Target, the ribonuclease VapC from Thermococcaceae: MGGVAVVDTNVLLYSVNRSSERYEEARDIINSLDRIVLPTIVVYEFVWNLAVAGASPQEAERTLSKILLNERVALADDRGYLLSAFELFGNLGLKHYNDSVILAIAKEVGTLASYDKKLRNRARKVGIKTIPEVLE

Starting design, a 67-residue minibinder: DDDYEGFWAADSRRHFDLYTAMLEAVDRLPDSPRAEEIQRRFYRLFLDAVENGATPEALRRRMRELQ

Co-folded model of the target and the binder:
């Protein structure tokens, strides 16, 4: 398998929750990658999702620490993509800026791991490979 | 290495299980103008499930009924 992909927030969330119907697939995706690219904006979203999910700061810190200790995880610096993200909006409104930054990074990496149908469609339109290749 | 390996409190785990059940349903929504409205209703069902002690399966059933 192998390869490099940007991994979005929901893939991370499902991969750490055994109760998720997507747990096994999300873990298989993460374990198959030689390098897992995490844009900093995805890390912020992940922690915010844990907060909405009821995590204490200590629970969130331990969960994030396990992800960041993975030697295959590489944090991506979003600063170089802040303006180029605007090229990826198409006809969408400004509320889609964060996803557009993710896409700008994924365009350079070549592959995006995501379960979000809208984001996957946007990615494929600009030549980004999506995994899983097909959603259930 | 297992998910939250028991260091999450049981109530937090139930809350997270409910949250991920909602996210799964949201991810399955079609790319359509109505998706945002349905997403808001799913979020309300999630909050009710947390308050009322519902199971993730019960929440999934209610979200399916809204579709």
């Amino acid at each position: 398998m192998g390869g490099v992909a940007v991994v979005d927030t929901n893939v991370l969330l499902y991969s750490v929750n055994r109760s998720s119907e997507r747990y096994e697939e999300a873990r298989d995706i993460i374990n198959s990658l030689d390098r897992i690219v995490l844009p900093t904006i995805v890390v912020y979203e992940f922690v915010w999702n844990l907060a909405v999910a009821g995590a204490s700061p200590q629970e969130a810190e331990r969960t994030l620490s396990k992800i960041l200790l993975n030697e295959r995880v590489a944090l991506a610096d979003d600063r170089g993509y802040l303006l180029s993200a605007f090229e990826l909006f198409g006809n969408l409104g400004l509320k889609h800026y964060n996803d557009s930054v993710i896409l700008a990074i994924a365009k350079e990496v070549g592959t995006l791991a995501s379960y979000d149908k809208k984001l996957r469609n946007r990615a494929r339109k600009v030549g980004i490979k999506t995994i899983p290749e097909v959603l259930e | 290495d297992d998910d939250y390996e028991g260091f999450w409190a049981a109530d937090s785990r139930r809350h997270f299980d409910l949250y991920t059940a909602m996210l799964e349903a949201v991810d399955r929504l079609p790319d359509s103008p109505r998706a945002e409205e349905i997403q808001r209703r799913f979020y309300r069902l999630f909050l009710d499930a947390v308050e009322n002690g519902a199971t993730p399966e019960a929440l999934r059933r209610r979200m399916r009924e809204l579709q």

The site stretched from the target's Y14, E21 and R22, across a nonpolar patch formed by L13, V16, L50 and A53, to a helical face bearing E59, R62, T63 and K66. The binder laid its first helix over the first two regions and its N-terminal loop against the third. All structures here are computed models, and all binding outcomes are predictions drawn from them, with nothing measured. Each trial made replacements in the template, the best design up to that point.

Trial 1 made L23V+D27Y in the first helix. L23 had packed against target Y14, while D27 hydrogen-bonded to target N10 and Y14. The variant was predicted to bind far worse. It could not be placed reliably on the target, so no contacts explain the loss, and neither replacement can be singled out.

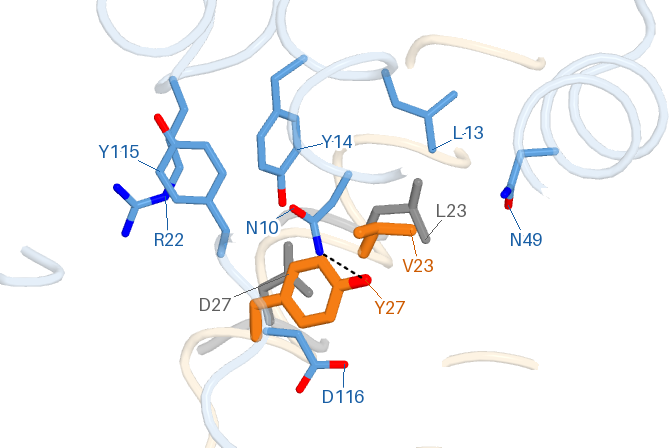
L23V+D27Y near target N10, Y14 and Y115, with old side chains gray, new ones orange and target residues blue. These views use one predicted model apiece and draw its polar contacts as dashes; some don't hold up in repeat predictions, and the text doesn't count them.

Trial 2 was F7I+D31E. In the N-terminal loop, F7 had rested on target E59, R62 and T63; D31, just past the first helix, touched target K118. The computed outcome was positive for binding, and the variant became the template. I7 lay against target E59, R62 and K66, E31 hydrogen-bonded to target N121, and binder D2 and Y4 gained contacts. The loop may have settled better around a smaller side chain, though E31 could also have contributed.

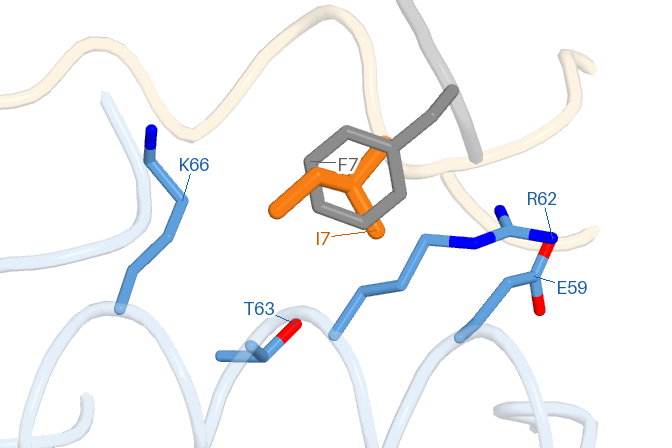
F7I beside target E59, R62, T63 and K66.

Trial 3, W8V, changed a loop tryptophan that packed against target L50 and A55 and hydrogen-bonded to T63. For predicted binding, this was strongly detrimental. V8 only grazed target E59, and the new contacts of binder D2 and Y4 disappeared. The indole probably anchored the loop, combining a broad nonpolar face with a hydrogen-bond donor.

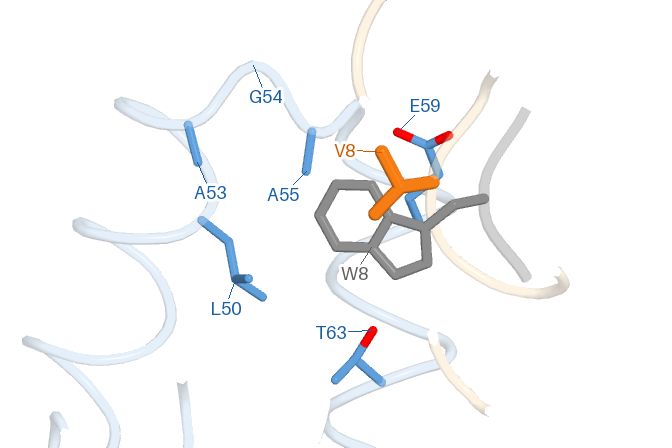
W8V among target L50, A55, E59 and T63.

Trial 4 made F16Y+D17N in the first helix. F16 had sat in the nonpolar patch, and D17 hydrogen-bonded to target N17 and S19. This variant was expected to bind much more weakly. The asparagine kept both bonds. Y16 kept the packing and bonded to the backbone of target L13, but lost its own backbone bond to target N17. Burying a hydroxyl may have been costly, though such modest contact changes hardly explain the size of the drop.

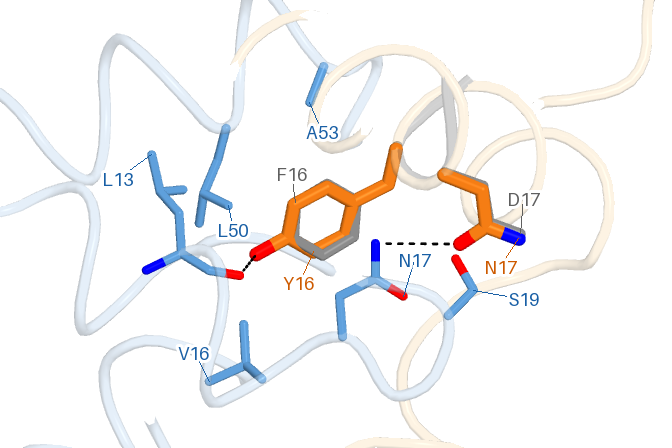
F16Y+D17N with target L13, N17, S19 and L50.

Trial 5 was Y19N+D27E. Y19 had hydrogen-bonded to target N49 and packed on V52 and A53, while D27 engaged target N10, Y14, R22 and Y115. Against the template, the computed result was sharply negative. N19 touched only target A53, and E27 kept the aspartate's partners except target N10. Loss of the aromatic ring seems the likelier cause, although the two changes were not separated.

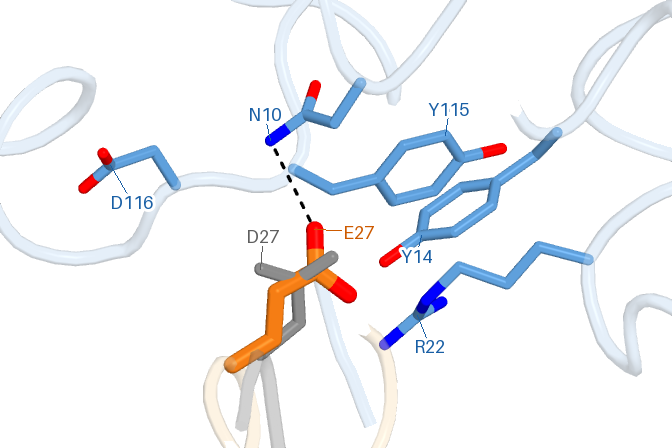
D27E near target N10, Y14, R22 and Y115.

Trial 6, Y4V+W8F, altered two loop aromatics. Y4 had lain on target V16, T63, K66 and I67, and W8 bridged target L50, A55 and T63. The pair was detrimental to predicted binding. V4 contacted only target V16, while F8 touched target A55 and E59 without reaching L50. Phenylalanine cannot donate the indole's hydrogen bond, and both smaller side chains presumably covered too little surface.

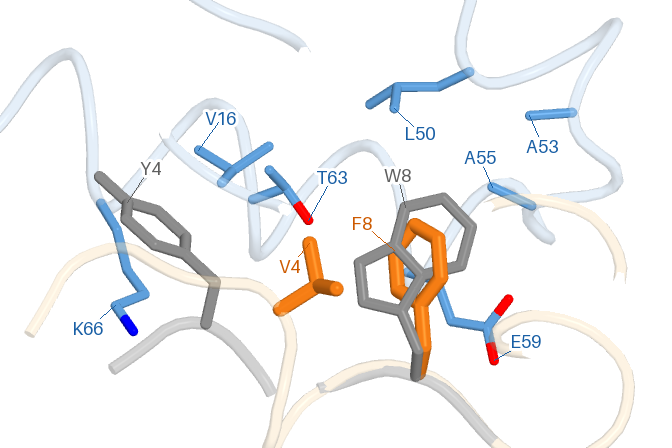
Y4V+W8F against target V16, L50, A55 and T63.

Trial 7 made E5V+D27S. In the loop, E5 had touched target R18 and bonded to its backbone; D27 held its polar network around target Y14. The variant bound worse in the prediction. V5 moved onto target V16 and N17, and S27 made only a hydrogen bond to target R22. Serine may be too short to maintain that network, but binder I7 also lost packing, so either site could be responsible.

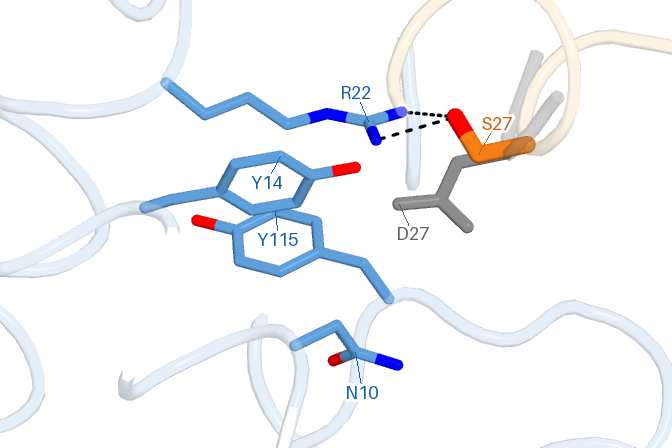
D27S with target N10, Y14, R22 and Y115.

Trial 8 was I7E+L29K. I7 had packed on target E59, R62 and K66, and L29, just beyond the first helix, made a backbone hydrogen bond to target K117. The computed effect on binding was negative. E7 formed a salt bridge with target R62 but gave up the packing, and K29 scarcely reached target K117. An exposed ion pair was perhaps poor compensation for those losses.

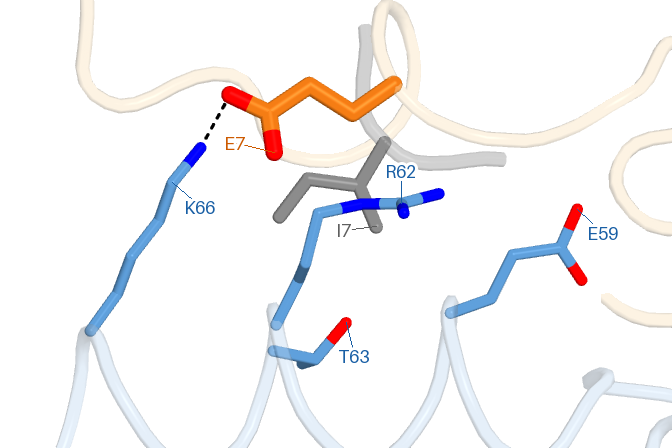
I7E beside target E59, R62 and K66.

Trial 9, D17S, shortened the helix residue that hydrogen-bonded to target N17 and S19. For predicted binding it was neutral, and the template was kept. S17 retained the bond to target S19, suggesting that neither the charge nor the other bond mattered much here.

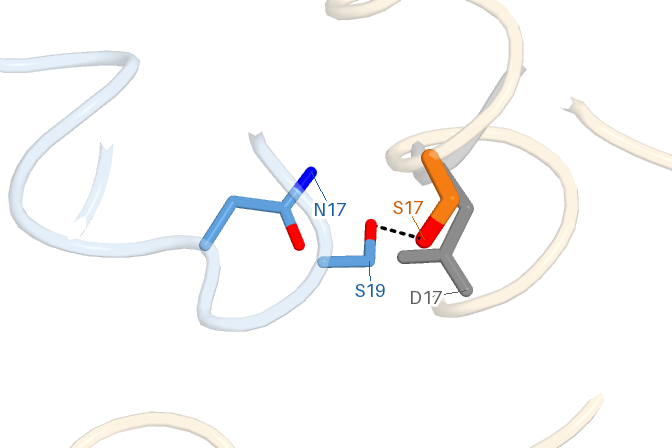
D17S next to target N17 and S19.

Trial 10 made F16L+E24D. F16 had spanned the nonpolar patch, and E24, further along the helix, contacted target Y14, S20 and E21. The variant was predicted to bind far worse. L16 kept only target N17. D24 gained a salt bridge to target R22, but lost S20 and stayed near the like charge of E21. Vacating the patch probably did much of the damage, though D24 may have added to it.

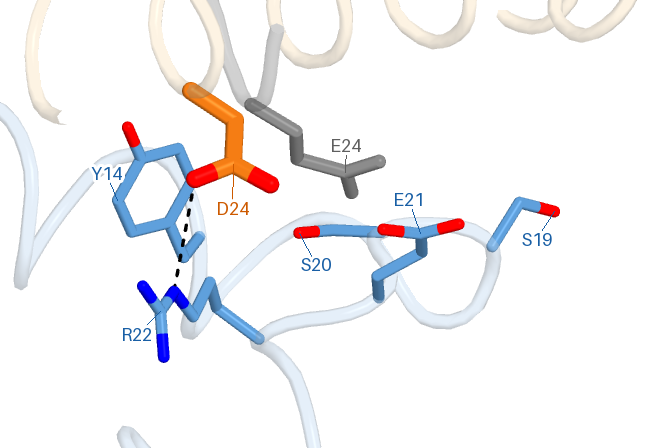
E24D among target Y14, S20, E21 and R22.

Trial 11 was D3Q+F46W. In the loop, D3 had formed a salt bridge with target R18, while F46, in the second helix, just brushed target V52. Computed binding was flat, so the template stood. Q3 lay against target K66 and W46 against target V52, while binder H15 lost contacts with target V52 and G54. The gains and losses may have cancelled.

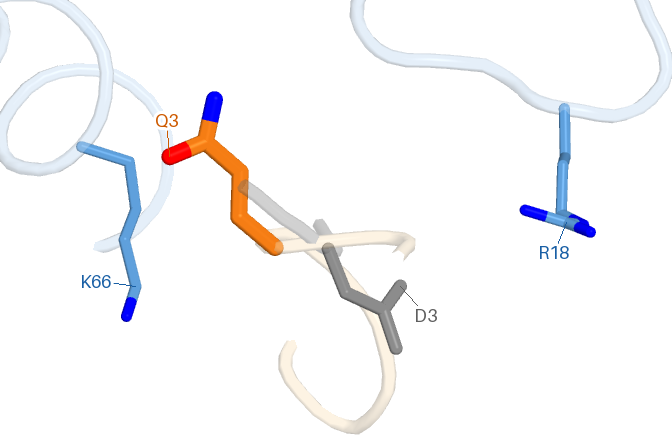
D3Q with target R18 and K66.

Trial 12, E24Y, replaced the glutamate that packed on target Y14 and hydrogen-bonded to target S20 and the E21 backbone, close to the E21 carboxylate. This was beneficial for predicted binding, and the variant became the template. Y24 packed against target Y14, E21 and R22 and kept the backbone bond to Y14. Removing the repulsion, which aspartate had preserved, and adding a broad ring probably outweighed the lost hydrogen bonds.

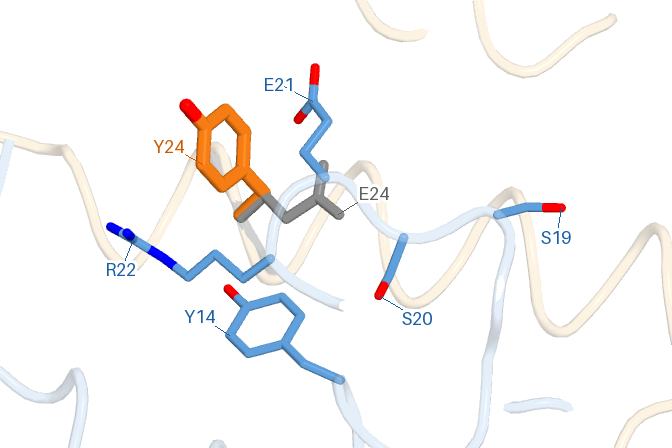
E24Y against target Y14, S20, E21 and R22.

Trial 13 made L23Y next door, where leucine had packed on target L13 and Y14. The variant was expected to bind worse. Y23 kept both partners and also reached target N10, but binder Y24 lost its backbone bond to target Y14. The larger ring may have nudged the helix out of position.

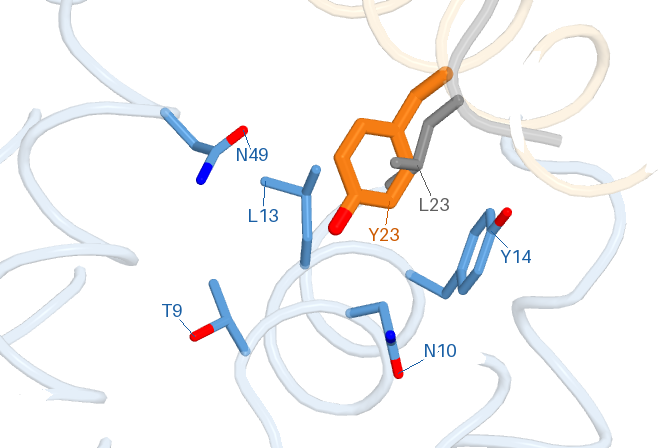
L23Y near target N10, L13 and Y14.

Trial 14 was E5L+D27E. E5 still touched target R18, and D27 by now bonded only to target Y14. The computed outcome was positive, making this the new template. L5 packed on target V16 and N17, while E27 kept the bond, touched target Y115 and formed a salt bridge with target R22. Nonpolar packing and a longer reach could each have helped. The result also pointed toward Y19N as the liability in trial 5, although that template differed.

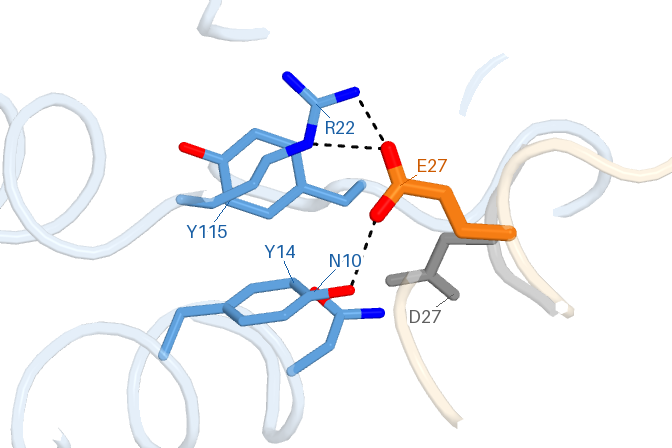
D27E beside target Y14, R22 and Y115.

Trial 15, D2Y+R60K, changed two salt-bridging residues: D2 in the loop had paired with target R27, and R60 in the third helix with target E21. For predicted binding, this was severely detrimental. No dependable complex emerged, leaving the cause unclear. Lysine preserves the charge and tyrosine does not, but that alone cannot assign the blame.

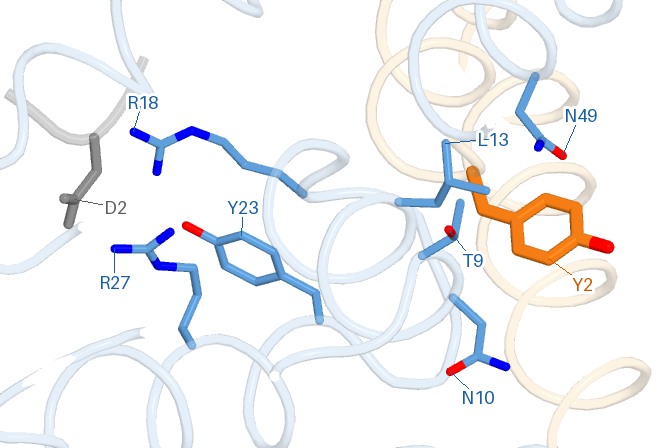
D2Y, laid onto the earlier design's pose, near target R18, Y23 and R27.

Trial 16 made D17P+Y19R. D17 had bonded to target N17, and Y19 covered target N49, V52 and A53. The variant was predicted to bind far worse, and its placement was too uncertain to yield contacts. Proline could have distorted the first helix, and arginine would have brought charge to a largely nonpolar surface.

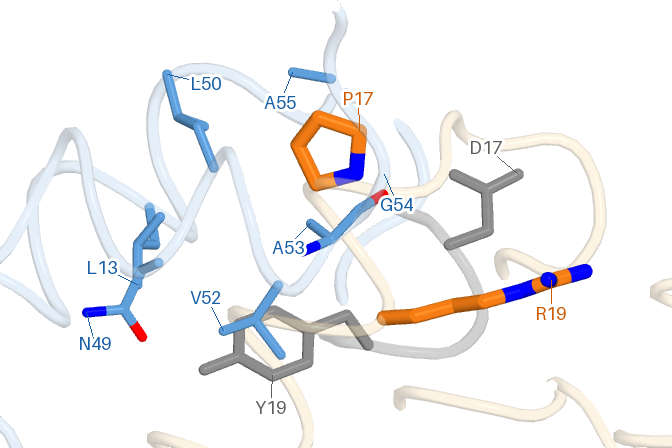
D17P+Y19R, laid onto the earlier design's pose, with target N49, V52 and A53.

Trial 17 was I7F+W8R. I7 had rested on target Q58, E59 and R62, and W8 engaged target L50, A55, E59 and T63. The computed result was strongly negative for binding. F7 shifted into the tryptophan's place on target L50 and A55, leaving R8 near the positive charges of target R62 and K66. Repulsion and a displaced loop are plausible reasons.

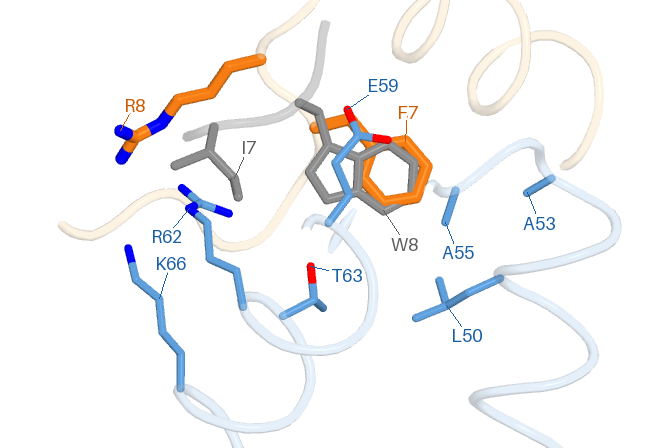
I7F+W8R among target L50, A55, R62 and K66.

Trial 18 made A9S+H15R. A9, in the loop, had a backbone bond to target E59; H15, in the first helix, bonded to the backbone of target V52 and packed on A53 and G54. The pair was neutral for predicted binding and was not kept. S9 preserved the backbone bond, and R15 bonded to the backbone of target G54 instead, apparently an even exchange.

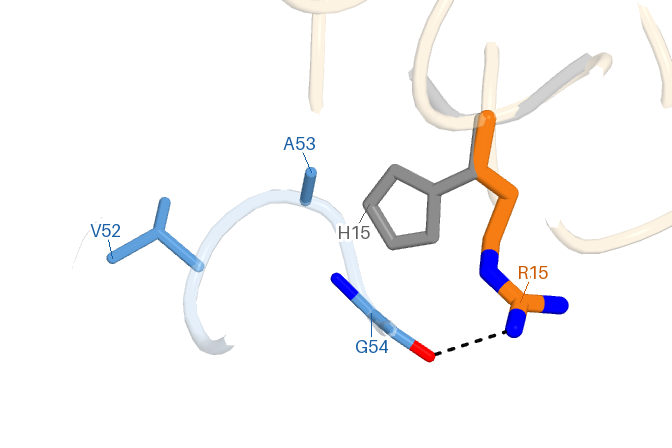
H15R beside target V52, A53 and G54.

The best design came from trial 14, carried E5L+F7I+E24Y+D27E+D31E, and was predicted to bind far better than the start, with a confidently modelled interface.

Its sequence: DDDYLGIWAADSRRHFDLYTAMLYAVERLPESPRAEEIQRRFYRLFLDAVENGATPEALRRRMRELQ

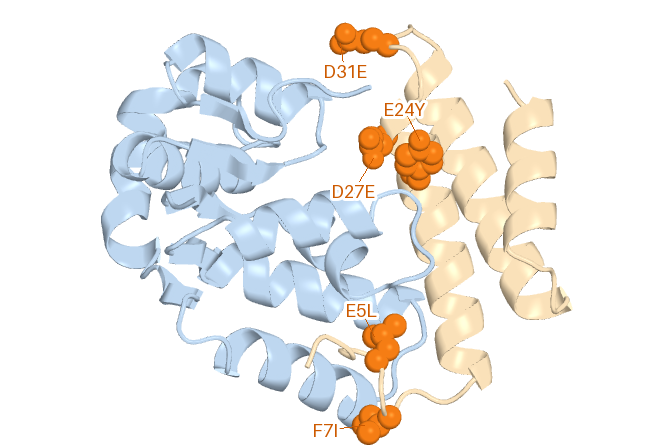
The final complex, with the target pale blue, the binder pale orange and side chains that differ from the start as orange spheres.

The predictions favored a binder built around three aromatics: W8 bridging target L50, A55 and T63, F16 filling the nonpolar patch, and Y19 lying over target N49, V52 and A53. Every variant that changed one of them fared worse, although only W8 was tested alone. At binder position 24, they preferred tyrosine to an acid beside target E21, the only gain traced to a single replacement. Paired replacements suggested aliphatic side chains at loop positions 5 and 7, a retained ring at 4, and a carboxylate at 27 long enough to reach target Y14 and R22. Binder positions 3, 9, 15, 17 and 46 each tolerated a change.

The predictions disfavored shrinking the aromatics or swapping binder L23 for tyrosine. Less certainly, because these came in pairs, they also argued against charge at binder positions 7, 8 or 19, a hydroxyl on F16, proline in the first helix, and disturbing the salt bridges to target R27 and E21.